# Side-chain requirements of a nanobody against a Streptomyces recombinase family protein

The target is a recombinase family protein from Streptomyces.

Target sequence: MAVYVLVTPGQDPAARLAAAQALASQQGWTVVTVTFDTTGPTDPATRPQLARLLGAVTRGDVQAIVAASRTDISPFDDQYLHVLDQLQARGGGLALACDETSL

Starting nanobody, numbered sequentially along the chain: EVQLVESGGGLVQPGRSLTLSCAASGFPFLVFPYGWYRQAPGKQRELVAAIIYGRTEYADSVKGRFTISRDNAKNSIYLQMNSLRPEDTALYYCARNYRRYGDYGYVYWGQGTQVTVSS

The predicted pose of the binder on its target:
Amino acid sequence: MAVYVLVTPGQDPAARLAAAQALASQQGWTVVTVTFDTTGPTDPATRPQLARLLGAVTRGDVQAIVAASRTDISPFDDQYLHVLDQLQARGGGLALACDETSL
Amino acid sequence: EVQLVESGGGLVQPGRSLTLSCAASGFPFLVFPYGWYRQAPGKQRELVAAIIYGRTEYADSVKGRFTISRDNAKNSIYLQMNSLRPEDTALYYCARNYRRYGDYGYVYWGQGTQVTVSS
């Protein structure tokens, strides 16, 4: 698993990272990498750390991404579903520490 | 090892209901999307229903009659089939991941459960 969260520039990612890591711990998943982007809620296609993780899923280095909430991907359905489609096309998955409807 | 085991198939009369179940094991259940496919004799396997978290999609032929659901606590996926018709007769497969088109190499299948709708 890879832990990934999104923050704005200057925002501390620690609380969001802790939420995602807590889910992985509860499920007994091995976390092999922990990263984040500081771009704020830009188009996911423009996020360097998310792009690196999608590449890691393709290589088989990471089975799934674990995030704190849907807003780590996108609050907009079209962008969010596009990232889910990219994960599926690479054989990977996504887990959220809170409900998909929570922001 | 990835395992998907379907159950709940059988012979039923038109207009009746069935609930299919799929027990999943050997992988992180929570992180993947799931689908139900069906294959009638002499036809290609088709996607019937899919679920990604709480989002669902249905084939036009079953919309309003079938409902997919998942229970993350039980590592299980369900298909509620109402108002069954003879054309719903098929072997029903539970799948981890789903594709409307293209390469099925990332889709894992169960063995299937037979549903027969006949008077």
């Amino acid at each position: 698993m890879a832990v990934y969260v999104l923050v704005t520039p200057g925002q501390d990612p620690a609380a969001r990272l802790a939420a995602a890591q807590a889910l992985a711990s509860q499920q007994g998943w091995t976390v092999v990498t922990v990263t984040f982007d500081t771009t704020g809620p830009t188009d996911p296609a423009t996020r360097p750390q998310l792009a690196r993780l999608l590449g890691a899923v393709t290589r088989g280095d990471v089975q799934a991404i674990v995030a704190a909430s849907r807003t780590d991907i996108s609050p907009f359905d079209d962008q969010y579903l596009h990232v889910l489609d990219q994960l599926q096309a690479r054989g990977g998955g996504l887990a959220l520490a809170c409900d998909e409807t929570s922001l | 090892e990835v395992q998907l085991v379907e159950s709940g198939g059988g012979l039923v009369q038109p207009g009746r209901s069935l609930t299919l179940s799929c027990a999943a094991s050997g992988f992180p259940f929570l992180v993947f999307p799931y689908g139900w496919y069906r294959q009638a004799p002499g036809k290609q396997r088709e996607l019937v229903a899919a679920i990604i978290y709480g989002r669902t999609e249905y084939a036009d032929s079953v919309k309003g009659r079938f409902t997919i659901s998942r229970d993350n606590a039980k590592n299980s996926i369900y298909l509620q089939m109402n108002s069954l018709r003879p054309e719903d007769t098929a072997l029903y497969y539970c799948a981890r991941n789903y594709r409307r088109y293209g390469d099925y190499g990332y889709v894992y299948w169960g063995q299937g459960t037979q549903v027969t709708v006949s008077s």

All structures and binding effects described here are computed predictions, and none is an experimental measurement.

## 1. G105P

The first edit, G105P, replaces a glycine in the binder's CDR3 loop that has no persistent contact with the target. Relative to the starting design, it is predicted to be beneficial, and the variant becomes the baseline. Proline makes no lasting contact either, so the contacts do not explain the gain. Its ring may restrict the backbone to shapes that suit binding.

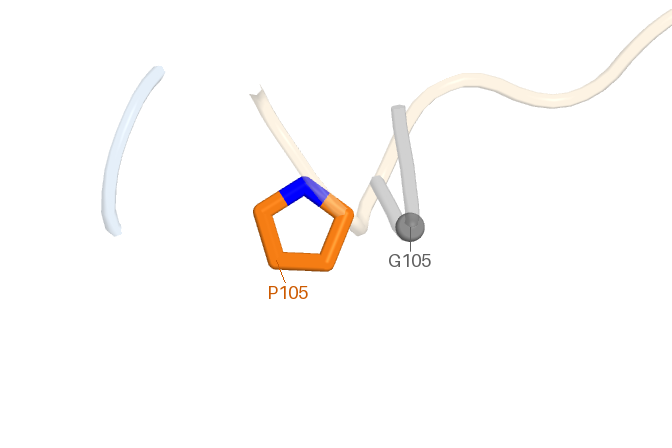
G105P, with the old side chain in gray and the new in orange; target residues, blue in other close-ups, are too distant to be drawn. Each close-up shows one of several predicted models, with close polar atoms joined by dashes; the description keeps to bonds found in a majority of the models.

## 2. Y98L

Y98L exchanges a CDR3 tyrosine that only grazes target Q88 for leucine. The edit is predicted to weaken binding and is dropped. The backbone of L98 hydrogen-bonds to target Q88, but binder R55 loses its salt bridge to target E100. The tyrosine may therefore help position the binding loops, despite touching so little.

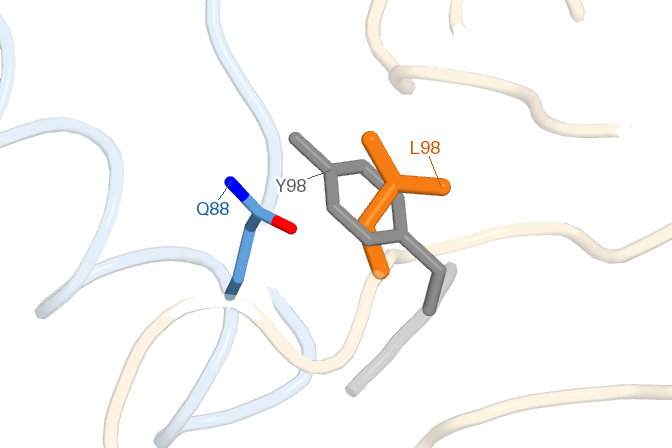
Y98L beside target Q88.

## 3. Y104D

Binder Y104, in CDR3, hydrogen-bonds to target D85 and rests against Q88 and A89 on the same helix. Y104D is predicted to be deleterious, so the baseline stands. Aspartate holds no stable contact with the target. Losing the ring's interactions may contribute, as may bringing a negative charge near target D85.

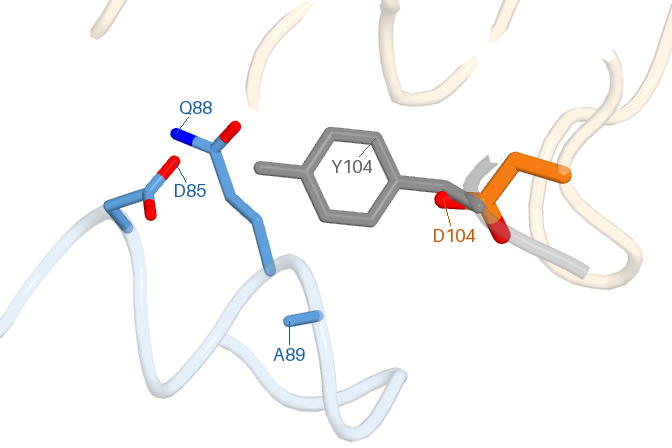
Y104D with target D85, Q88 and A89.

## 4. Y53D and Y106I

Y53D alters a CDR2 tyrosine that hydrogen-bonds to the backbone of target L94 and A95 and lies against L94 and E100. Y106I alters a CDR3 tyrosine covering target A89, R90 and G91. Together they are predicted to be severely damaging, and neither is kept. The variant cannot be placed reliably on the target, leaving its contacts unknown. An aspartate between the target's leucine and glutamate is plausibly unfavorable, but the two effects cannot be separated.

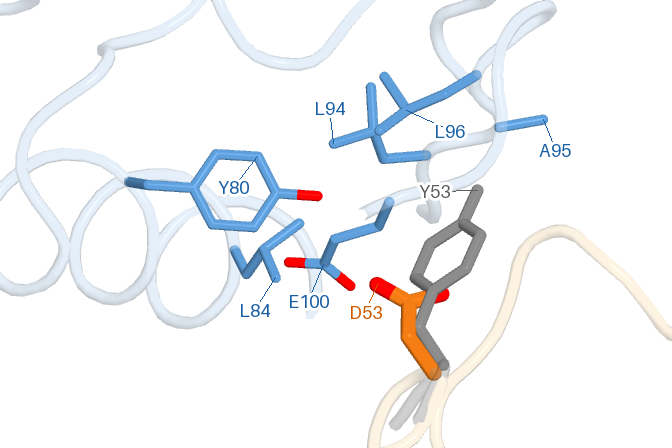
Y53D among target Y80, L84, L94, A95, L96 and E100.

## 5. Y53I and Y104D

Y53I removes the tyrosine bonded to the target strand at L94 and A95, while Y104D removes the one touching target D85, Q88 and A89. This pair is predicted to weaken binding and is set aside. No dependable bound arrangement emerges. Because Y104D is unfavorable by itself, the result says little about isoleucine at binder position 53.

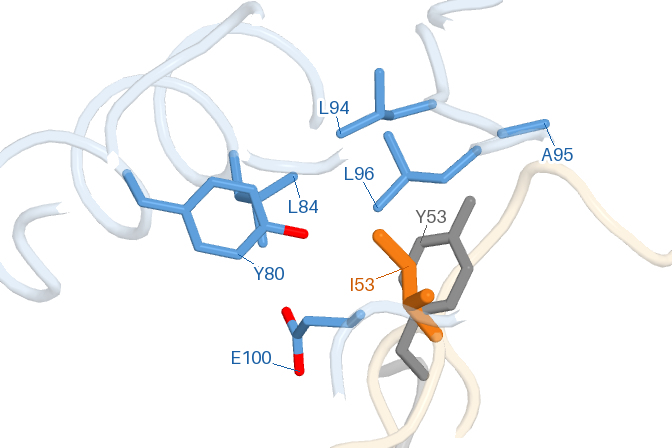
Y53I with nearby target residues, including L94, A95 and E100.

## 6. R55H and Y106F

R55H replaces a CDR2 arginine that contacts target Y80 and L81 and forms a salt bridge with E100, although it sits near the target's positively charged R70. Y106F removes the hydroxyl from the ring over target A89, R90 and G91. The combination is predicted to be deleterious and is not retained. Its bound geometry is uncertain. Histidine, shorter and mostly uncharged, probably cannot maintain the salt bridge, though the missing hydroxyl could also matter.

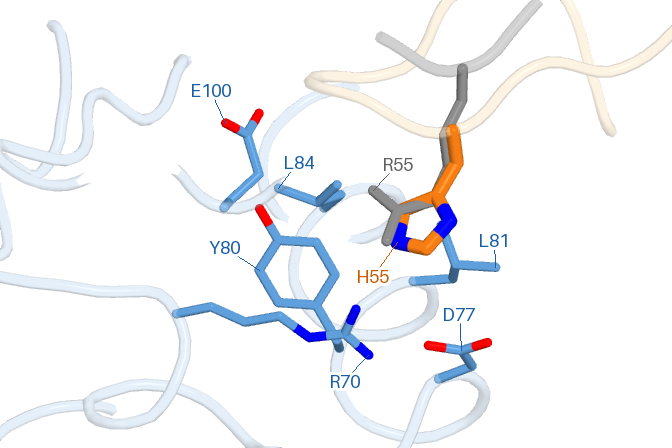
R55H with target R70, D77, Y80, L81, L84 and E100.

## 7. Y106E

Y106E puts glutamate in place of the binder tyrosine lying across target A89, R90 and G91, where a helix gives way to a loop. The edit is predicted to be damaging, and tyrosine stays. Of those partners, glutamate keeps only G91, and a new backbone hydrogen bond from binder G54 to target E100 does not compensate. A broad ring seems to suit this surface better than an acid, even with target R90 nearby.

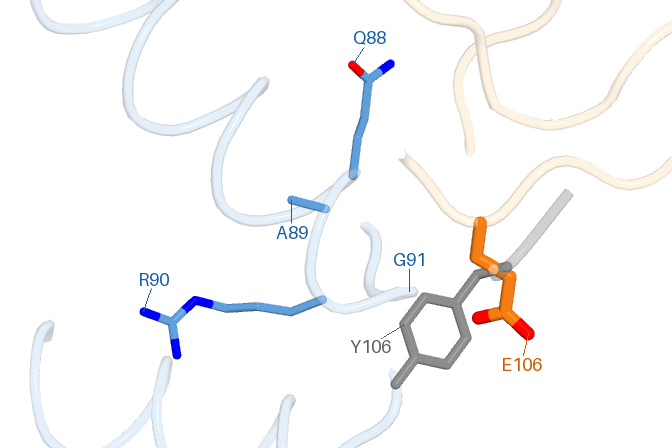
Y106E beside target Q88, A89, R90 and G91.

## 8. N97Y

Binder N97, in CDR3, sits against target Q88 and hydrogen-bonds to both its backbone and its side chain. N97Y is predicted to weaken binding greatly and is rejected. The modelled complex is too uncertain to assign contacts. Tyrosine is probably too bulky for this site and cannot reproduce the bonding geometry of a small amide.

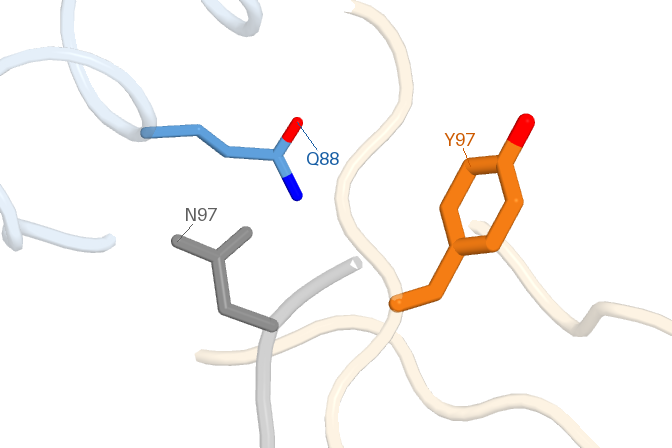
N97Y next to target Q88.

## 9. Y53F and Y104M

Y53F removes the hydroxyl from the tyrosine that bonds to the backbone of target L94 and A95 and touches L94 and E100. Y104M replaces the tyrosine contacting target D85, Q88 and A89. The pair is predicted to be highly advantageous, and both edits join G105P in the baseline.

F53 gives up the hydrogen bonds but lies against target L96 as well as L94 and E100. M104 has no persistent target contact, and the backbone of binder Y98 gains a hydrogen bond to target Q88. A nonpolar ring may fit better among the leucines, although neither edit is tested alone and neither can take the credit. The contacts of binder Y104 are dispensable in this setting, which suggests that aspartate itself contributes to the penalty of Y104D.

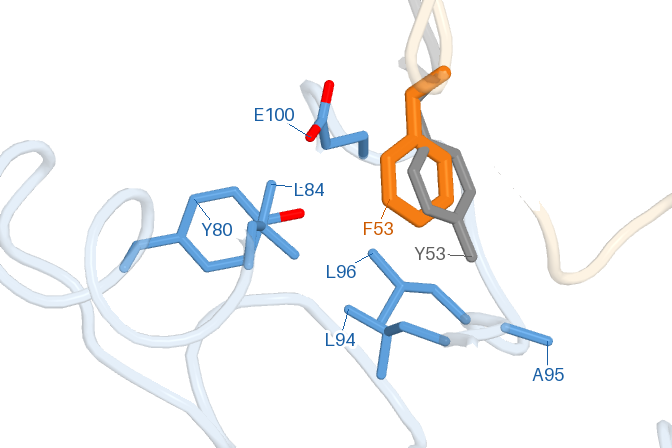
Y53F surrounded by target Y80, L84, L94, A95, L96 and E100.

## 10. P33A and F53Y

P33A changes a CDR1 proline touching target Q88, and F53Y returns the hydroxyl to the ring against target L94, L96 and E100. Compared with the new baseline, the variant is predicted to be deleterious and is discarded. A33 still touches target Q88, while Y53 bonds to the backbone of target L94 but loses L96. Elsewhere, binder N97 trades a hydrogen bond to target Q88 for one to the G92 backbone, binder Y106 leaves target A89, and binder R55 gains target Y80. The result fits a preference for phenylalanine, but a more flexible CDR1 could also account for it.

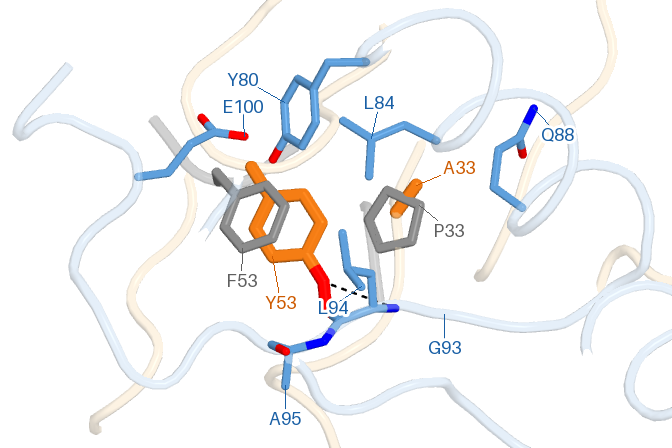
F53Y and P33A with target residues including Q88, L94, A95 and E100.

## 11. R55Y

R55Y replaces the arginine that, in this baseline, touches target L81 and pairs with E100 while lying close to R70. The edit is predicted to be strongly damaging, so arginine remains. Tyrosine hydrogen-bonds to target R70 and D77 and rests on Y80 and L81, yet the salt bridge is gone. Binder F53 also loses target L96, and binder N97 loses a hydrogen bond to target Q88, which binder R99 now touches. The charge pair and the wider fit appear to be worth more than the new local bonds.

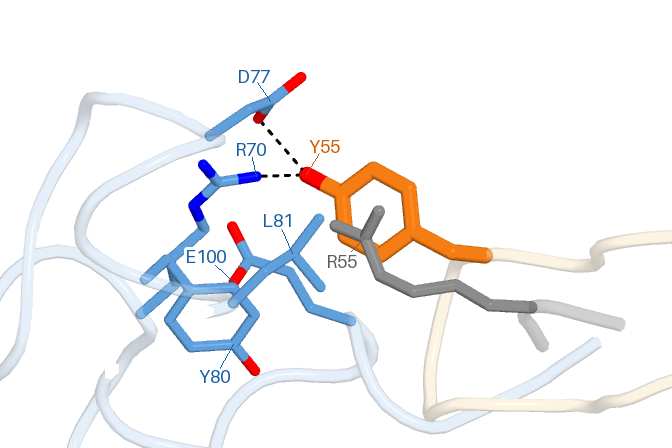
R55Y among target R70, D77, Y80, L81 and E100.

## 12. F32Y

F32Y adds a hydroxyl to a CDR1 ring that contacts target Q63, G92 and G93. It is predicted to be neutral, and the baseline keeps phenylalanine. Tyrosine stays on the glycines but loses Q63, and the backbone bond from binder Y98 to target Q88 disappears. Retaining an aromatic face over the glycines may be what matters here.

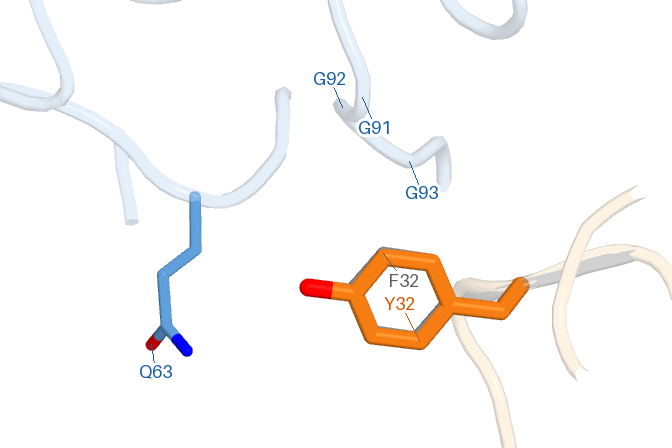
F32Y beside target Q63, G91, G92 and G93.

## 13. R99F

Binder R99, in CDR3, forms a salt bridge with target D85. R99F is predicted to weaken binding sharply and is not carried forward. Phenylalanine settles against target Q88 and A89, and binder R55 gains a salt bridge to target D77. These additions apparently cannot make up for leaving target D85 without its positive partner.

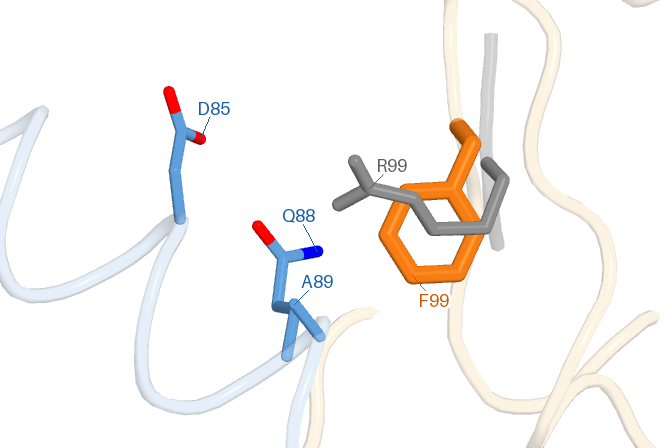
R99F with target D85, Q88 and A89.

## 14. L30S and F53H

L30S shortens a CDR1 leucine resting on target W29, and F53H puts a polar ring in place of the one against target L94, L96 and E100. The edits are jointly predicted to be deleterious, leaving the baseline unchanged. Serine only brushes target Q27, W29 and L94, while histidine bonds to the L94 backbone and keeps L94 and E100 but loses L96. Binder F32 also loses target Q63, although binder I52 and R55 gain contacts with target Q88 and D77, respectively. Reduced hydrophobic packing at either edited site could explain the result.

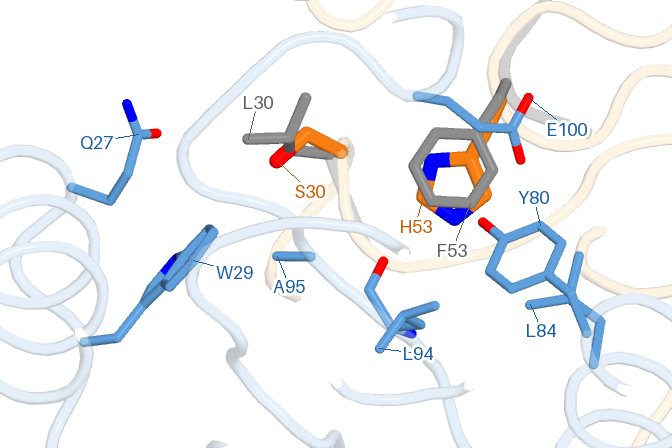
F53H and L30S with target residues including Q27, W29, L94 and E100.

## 15. I52T

Binder I52, in CDR2, makes a nonpolar contact with target L84. I52T is predicted to be highly deleterious, and isoleucine is retained. Threonine loses L84 and makes only glancing contact with target E100, while binder Y98 loses its backbone bond to target Q88. The smaller, more polar side chain probably leaves a hydrophobic patch on the helix poorly covered.

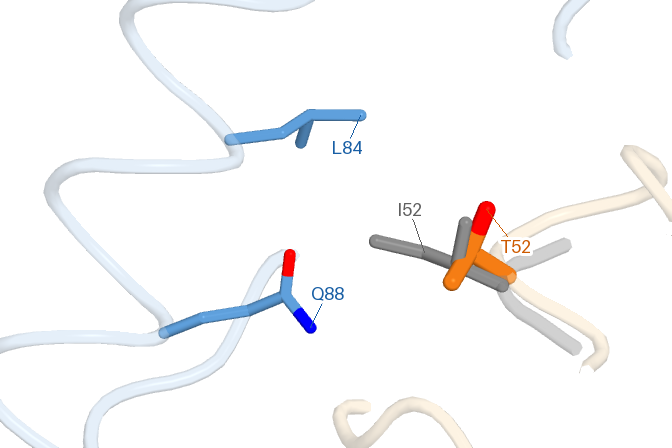
I52T near target L84 and Q88.

## 16. F53K

F53K substitutes lysine for the ring lying against target L94, L96 and E100. This edit is predicted to weaken binding substantially and is not adopted. No trustworthy placement on the target is obtained. Although lysine could in principle pair with target E100, a flexible, charged chain is probably a poor match for the neighboring leucines.

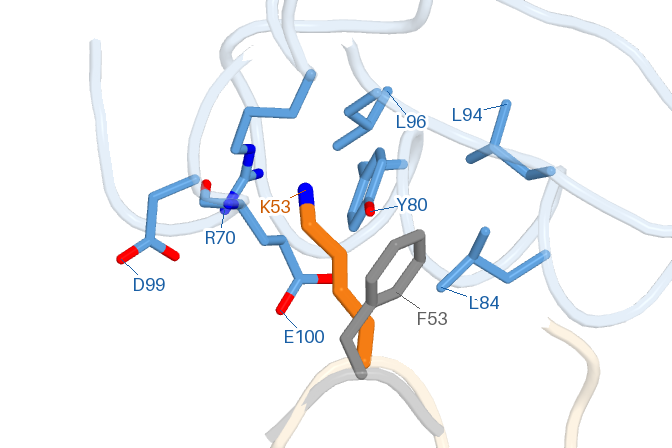
F53K, overlaid on the baseline's pose, with target residues including L84, L94, L96, D99 and E100.

## The resulting design

The best design overall is variant 9, which carries Y53F, Y104M and G105P. It is predicted to bind far more strongly than the starting nanobody, with moderate confidence in the modelled interface.

Final sequence: EVQLVESGGGLVQPGRSLTLSCAASGFPFLVFPYGWYRQAPGKQRELVAAIIFGRTEYADSVKGRFTISRDNAKNSIYLQMNSLRPEDTALYYCARNYRRYGDMPYVYWGQGTQVTVSS

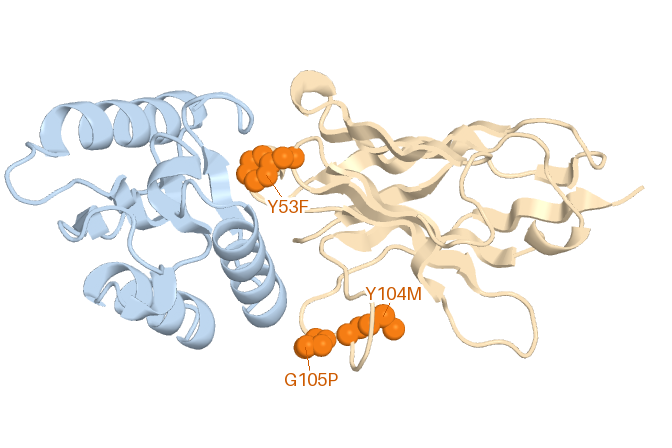
The final complex, with the target in pale blue, the binder in pale orange and the side chains changed by Y53F, Y104M and G105P as orange spheres.

## What the target asks of a binder

In CDR2, the predictions favor nonpolar side chains against the target's leucines: isoleucine at binder position 52 for L84, and phenylalanine at 53 for L94 and L96. The case for phenylalanine over tyrosine or histidine rests on paired edits. Arginines are favored at binder positions 55 and 99, opposite target E100 and D85. Along the target helix, a compact amide at binder position 97 suits Q88, and tyrosine at 106 suits the stretch from A89 to G91.

In CDR1, either phenylalanine or tyrosine at position 32 covers target G92 and G93. Binder P28, L30 and V31 gather around target W29, with V31 also bonding backbone to backbone with target L94, but their individual contributions are untested. Proline at binder position 105 is favored without a lasting target contact, and methionine at 104 is accommodated alongside F53.

The predictions argue against acids at binder positions 104 and 106, lysine at 53, threonine at 52, a bulky ring at 97, and aromatic replacements for either arginine. New hydrogen bonds or packing contacts are not expected to help when they come at the cost of the salt bridges or the nonpolar fit against the target's leucines.